Fitting a helical minibinder to a Pseudomonas Arm domain

An exposed sheet of aromatic and aliphatic side chains poses a chemical problem: a binder must cover the greasy surface without stranding the polar groups around it. Here that sheet belongs to an Arm DNA-binding domain-containing protein from Pseudomonas, and the binder has 83 residues. All structures and binding effects described here are computed, not measured.

Target sequence: MARTVTPLTDPKCEAAKARDKDYKLFDGQGLYLLVKPTGVKSWRFKYTKPDGRGGLTAFGDYPALTL

Starting binder: SRELIRRFLRLYVNLLKRSMRSSGSASPEQIERFVRLFTRFLRENGLPPVSPRKIRRFLRRAVRSDNVEEAIEEFVDEILRSQ

Predicted starting complex, target first:
């Protein structure tokens, strides 16, 4: 069976721990949770702009925005 | 552009609806934050601006809706038709 993108859950977002460098937890469709070394968790939406260039929007921080 | 707008709205509203589980409604601060984010998103992508009143009305409707996709489609049709 082909792999599918598994949406994030609140427990997974809460349990994510800071590392030495930024890392991402993907929710699908360009949405991910960026976990910073400081412990800040930021929702980001990555997309392609109409002109073909990459776009990125920070929706807000977890847990103020949660799953 | 229609799909880009649709995806932005779907992802944000779904996050916001889940965040509202304990409160039951979007706070004034959450609504105004969305107005600013969506307005900036439109500008950065070369899309026509939308009045804050229309954006607020959409968000209040969408977060209470069982059919978020229908609310999104109606809003996208509205903002693209007026251009």
């Amino acid at each position: 069976m082909a792999r599918t993108v598994t949406p994030l859950t609140d427990p997974k977002c809460e349990a994510a721990k800071a590392r030495d460098k930024d890392y991402k937890l993907f929710d699908g469709q360009g949405l991910y949770l960026l976990v910073k070394p400081t412990g800040v968790k930021s929702w980001r939406f990555k997309y392609t702009k109409p002109d073909g260039r990459g776009g990125l929007t920070a929706f807000g921080d977890y847990p103020a925005l949660t799953l | 552009s229609r799909e880009l707008i649709r995806r932005f709205l779907r992802l944000y509203v779904n996050l916001l609806k889940r965040s509202m589980r304990s409160s039951g409604s979007a706070s004034p601060e959450q609504i105004e934050r969305f107005v600013r984010l969506f307005t900036r998103f439109l500008r950065e992508n070369g899309l026509p601006p939308v009045s804050p009143r229309k954006i607020r009305r959409f968000l209040r409707r969408a977060v209470r809706s069982d059919n978020v996709e229908e609310a999104i489609e109606e809003f996208v049709d509205e903002i693209l038709r007026s251009q």

The binder's first helix lays Leu4, Phe8, Leu11, Tyr12 and Leu15 across the sheet, while its second adds Arg33, Leu37, Phe41 and Asn45. Each trial is compared with the parent sequence, the best design so far.

Trial 1 changes arginine 7 to leucine and phenylalanine 41 to asparagine, and is predicted to bind far worse. Binder position 7 trades the target's Gln29 and Phe45 for Tyr47, while position 41 leaves Tyr47 to hydrogen-bond with Thr57. The binder shifts, and its Phe8 loses the target's Phe45 and Phe59. Disrupted aromatic packing is a likely cause, though neither mutation can be blamed alone.

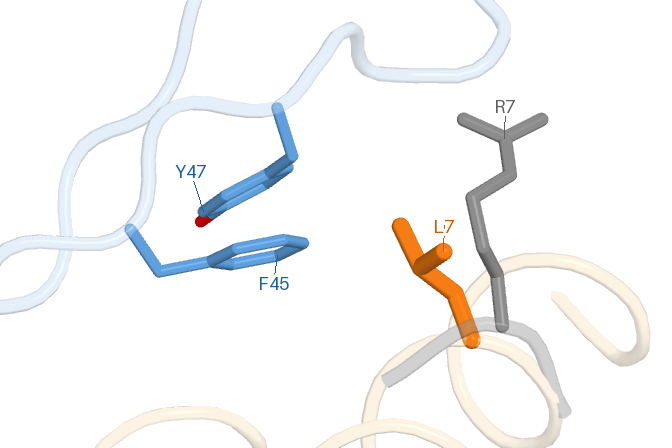
Arginine 7 to leucine near target Phe45 and Tyr47, with the old binder laid onto the new pose, the old side chain gray, the new one orange and target residues blue. Each close-up shows one of several predicted models, with close polar atoms joined by dashes; some don't hold up in repeat predictions, and the text doesn't count them.

In trial 2, arginine 10 to lysine is computed to be neutral. The arginine only grazes the target's Gln29 and the lysine finds no lasting partner, so there seems little to lose. The parent sequence stays.

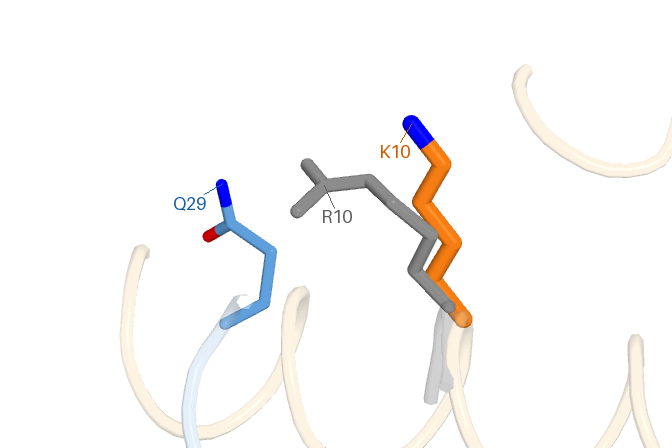
Arginine 10 to lysine, with target Gln29.

Trial 3, phenylalanine 8 to arginine, is computed to be strongly unfavorable. The original ring sits against the target's Phe45, Thr57 and Phe59, whereas the variant cannot be placed with confidence. Burying a charge in this hydrophobic patch is probably too costly.

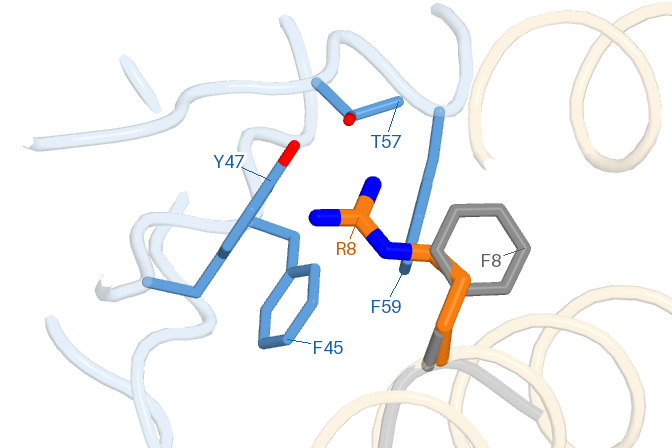
Phenylalanine 8 to arginine, laid onto the earlier pose, with target Phe45, Tyr47, Thr57 and Phe59.

Serine 19 to leucine, in trial 4, leaves predicted binding about the same. A hydrogen bond to the backbone of target Thr66 gives way to packing against Ala64 and Leu65. The exchange appears even and is not kept.

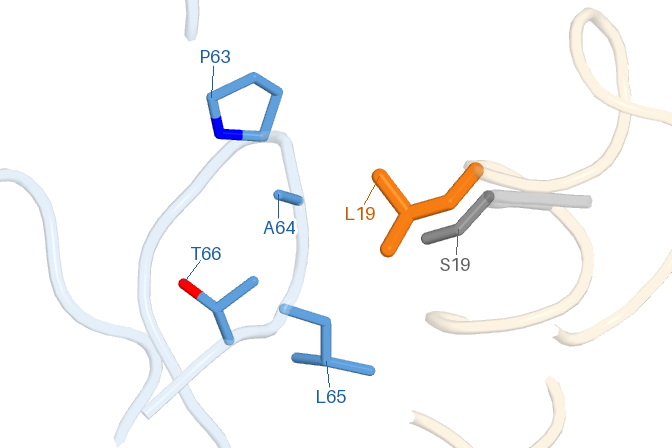
Serine 19 to leucine beside target Pro63, Ala64, Leu65 and Thr66.

Trial 5 pairs phenylalanine 41 to valine with glutamate 44 to glutamine, and is predicted to bind much worse. The short valine loses the target's Tyr47 and just brushes Thr57, while binder position 44 hardly reaches target Lys49 in either form. The missing ring is the likelier cause, but this trial does not isolate it.

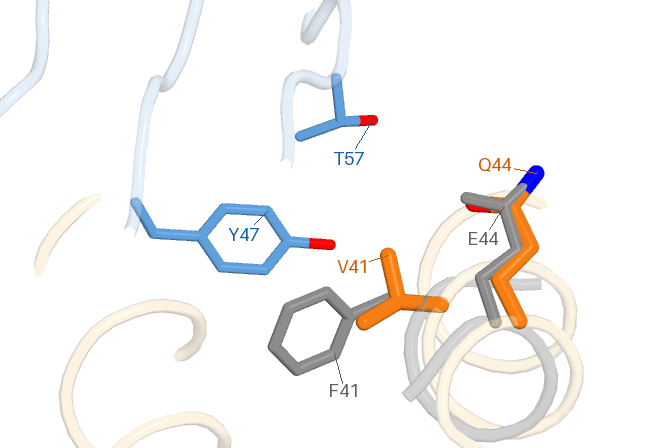
Phenylalanine 41 to valine and glutamate 44 to glutamine, with target Tyr47 and Thr57.

For trial 6, leucine 15 to tryptophan, the computed effect is unfavorable. The larger side chain keeps the target's Leu31, Trp43 and Phe59 and adds Gly60, but the binder's Leu4, Arg7 and Ser19 each lose a contact. Extra bulk here may unseat the rest of the helix.

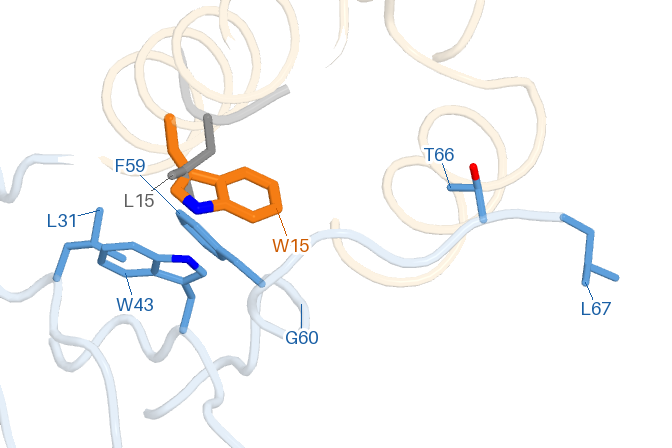
Leucine 15 to tryptophan among target Leu31, Trp43, Phe59, Gly60, Thr66 and Leu67.

Trial 7, asparagine 14 to arginine, is predicted to bind better. The asparagine has no regular partner, but the long, positive arginine forms a salt bridge with target Asp27, which plausibly explains the gain. Binder Tyr12 and Leu15 also pick up target Leu65, although Leu11 and Ser19 each lose a contact. This becomes the parent sequence.

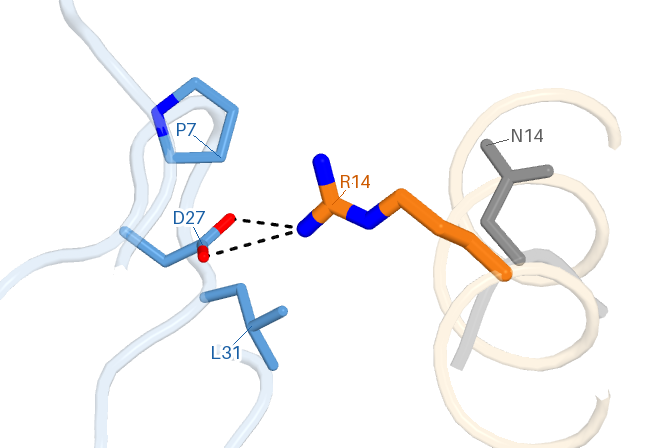
Asparagine 14 to arginine, with target Pro7, Asp27 and Leu31.

Trial 8 combines serine 19 to alanine with leucine 37 to valine, and is computed to be favorable. The alanine rests on target Ala64, which the serine now only skims, and the valine keeps target Phe59 while releasing Thr57. The binder's Tyr12 and Arg33 gain hydrogen bonds to the target backbone. Smaller side chains may let the helices settle closer, but the credit cannot be divided. Both mutations are carried forward.

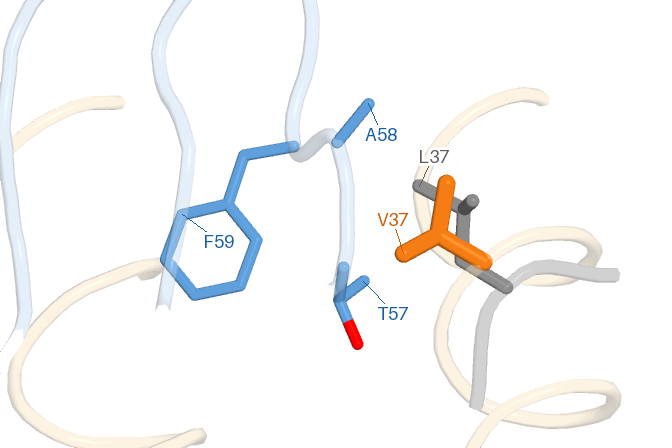
Leucine 37 to valine near target Thr57, Ala58 and Phe59.

With asparagine 45 to glycine, trial 9 shows no real change in predicted binding. A hydrogen bond to target Tyr47 disappears, along with packing on Tyr47 and Pro50. These contacts apparently add little, and the parent sequence is retained.

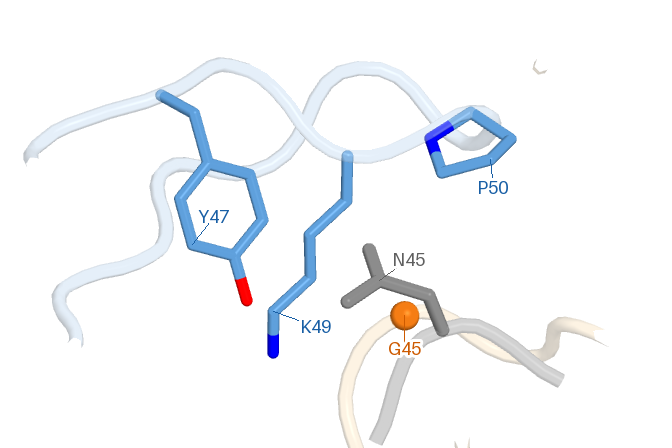
Asparagine 45 to glycine, with target Tyr47, Lys49 and Pro50.

Trial 10, tyrosine 12 to methionine, is predicted to bind far worse. The tyrosine lies against target Phe59 and Leu65 and hydrogen-bonds to the Phe59 backbone, while methionine keeps only the Phe59 packing. Hydrophobic character alone seems a poor substitute for a ring tipped with a hydroxyl.

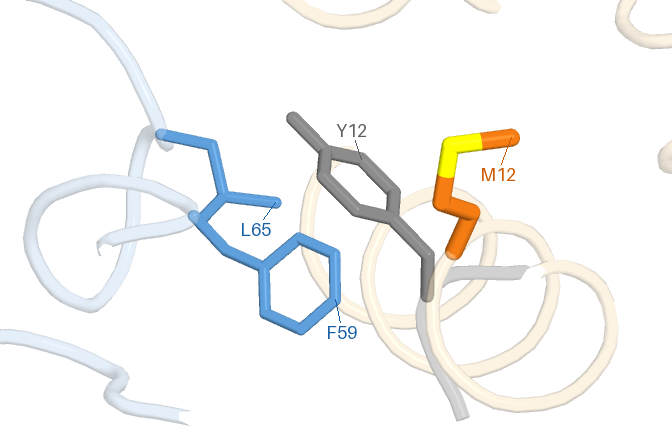
Tyrosine 12 to methionine beside target Phe59 and Leu65.

Arginine 33 to glutamine, in trial 11, is computed to be favorable. The arginine hydrogen-bonds to the backbone of target Ala58, Phe59 and Leu67. Glutamine keeps only the Phe59 bond and the packing on Thr66, where binder Glu29 now joins it. The contacts do not readily explain the gain, though a neutral amide may be cheaper to bury. The mutation enters the parent sequence.

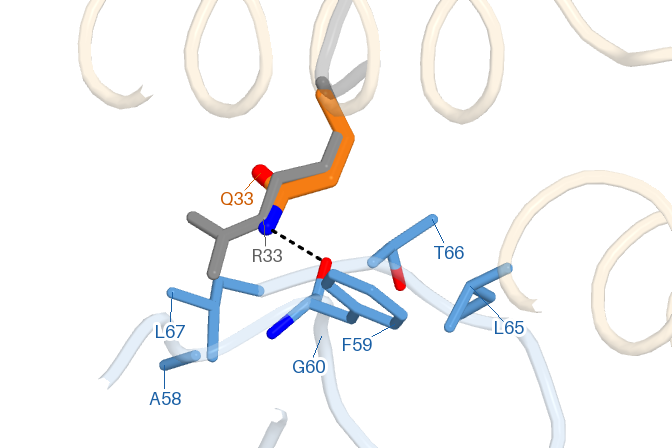
Arginine 33 to glutamine, with target Ala58, Phe59, Gly60, Leu65, Thr66 and Leu67.

Trial 12, leucine 4 to asparagine, is predicted to bind about as well as the parent sequence. The asparagine stays on target Tyr47 and gives up Phe45, perhaps compensating with a hydrogen bond to the Thr48 backbone. It is not adopted.

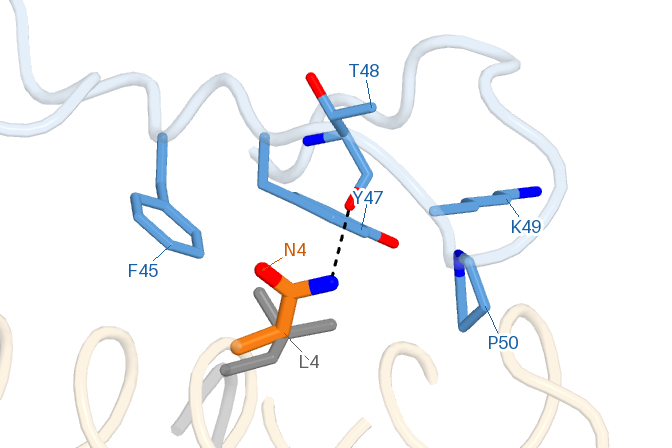
Leucine 4 to asparagine near target Phe45, Tyr47, Thr48, Lys49 and Pro50.

In trial 13, glutamate 44 to histidine is computed to make little difference. The glutamate only skirts target Tyr47, Lys49 and Leu56. The histidine's hydrogen bond to Lys49 comes from its own backbone, so the side chain seems incidental. Glutamate stays.

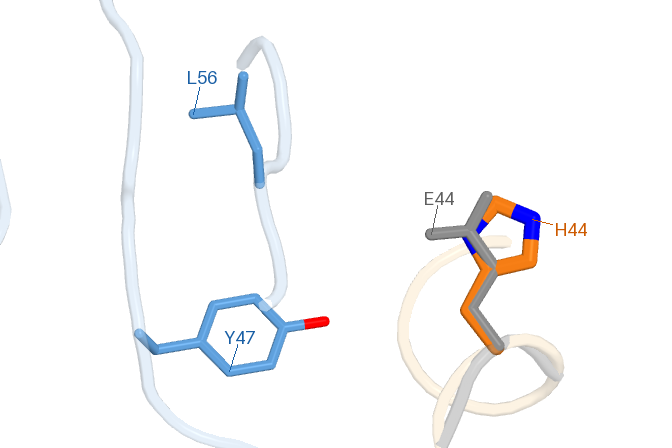
Glutamate 44 to histidine, with target Tyr47 and Leu56.

Leucine 4 to glutamate, in trial 14, is computed to be highly unfavorable. Like asparagine, glutamate keeps target Tyr47 and loses Phe45, but it makes no bond to Thr48, and the binder's Arg18, Ala19 and Glu29 lose contacts too. Since asparagine is tolerated, the trouble is probably an unpaired charge beside the aromatic rings.

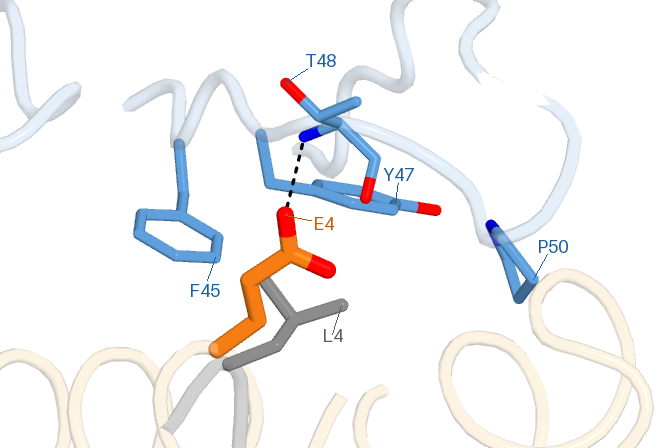
Leucine 4 to glutamate near target Phe45, Tyr47, Thr48 and Pro50.

Trial 15, arginine 18 to asparagine, is predicted to bind worse. The arginine hydrogen-bonds to the backbone of target Leu8, whereas the shorter asparagine lies against Thr66 and Leu67. Binder Ala19, Glu29 and Gln33 also lose their packing on that loop. Reach appears to matter here, and arginine stays.

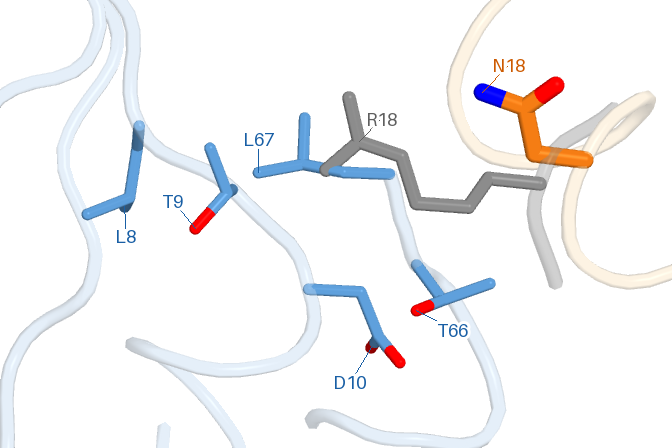
Arginine 18 to asparagine, with target Leu8, Thr9, Asp10, Thr66 and Leu67.

For trial 16, glutamate 44 to methionine, predicted binding is essentially unchanged. Methionine makes only glancing contact with target Lys49 and Leu56, so the parent sequence stands. The tolerance of binder position 44 strengthens the suspicion that losing Phe41 is what hurts in trial 5.

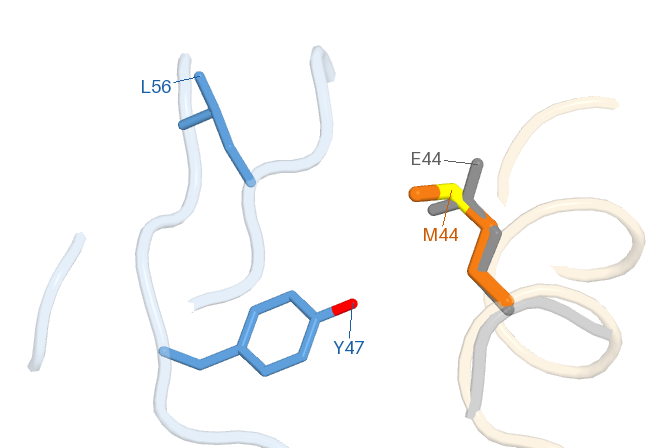
Glutamate 44 to methionine, with target Tyr47 and Leu56.

The best design comes from trial 11 and is predicted to bind far better than the start, with a confidently modelled interface. It carries asparagine 14 to arginine, serine 19 to alanine, arginine 33 to glutamine and leucine 37 to valine.

Final binder: SRELIRRFLRLYVRLLKRAMRSSGSASPEQIEQFVRVFTRFLRENGLPPVSPRKIRRFLRRAVRSDNVEEAIEEFVDEILRSQ

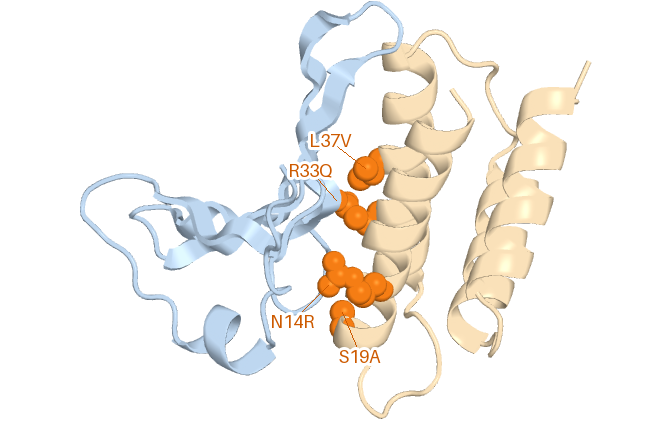
The final complex, with the target pale blue, the binder pale orange and the side chains that differ from the start as orange spheres.

The predictions favor an aromatic core: binder Phe8 against target Phe45 and Phe59, Tyr12 bonded to the Phe59 backbone, and probably Phe41 against Tyr47. At the rim they favor long arginines at binder positions 14 and 18, reaching target Asp27 and the Leu8 backbone. Glutamine is preferred to arginine at position 33, and the small Ala19 and Val37 are favored as a pair, while positions 10, 44 and 45 accept the replacements tried. They argue against arginine at position 8, glutamate at position 4, methionine at position 12, and tryptophan where Leu15 meets the target's Leu31 and Trp43.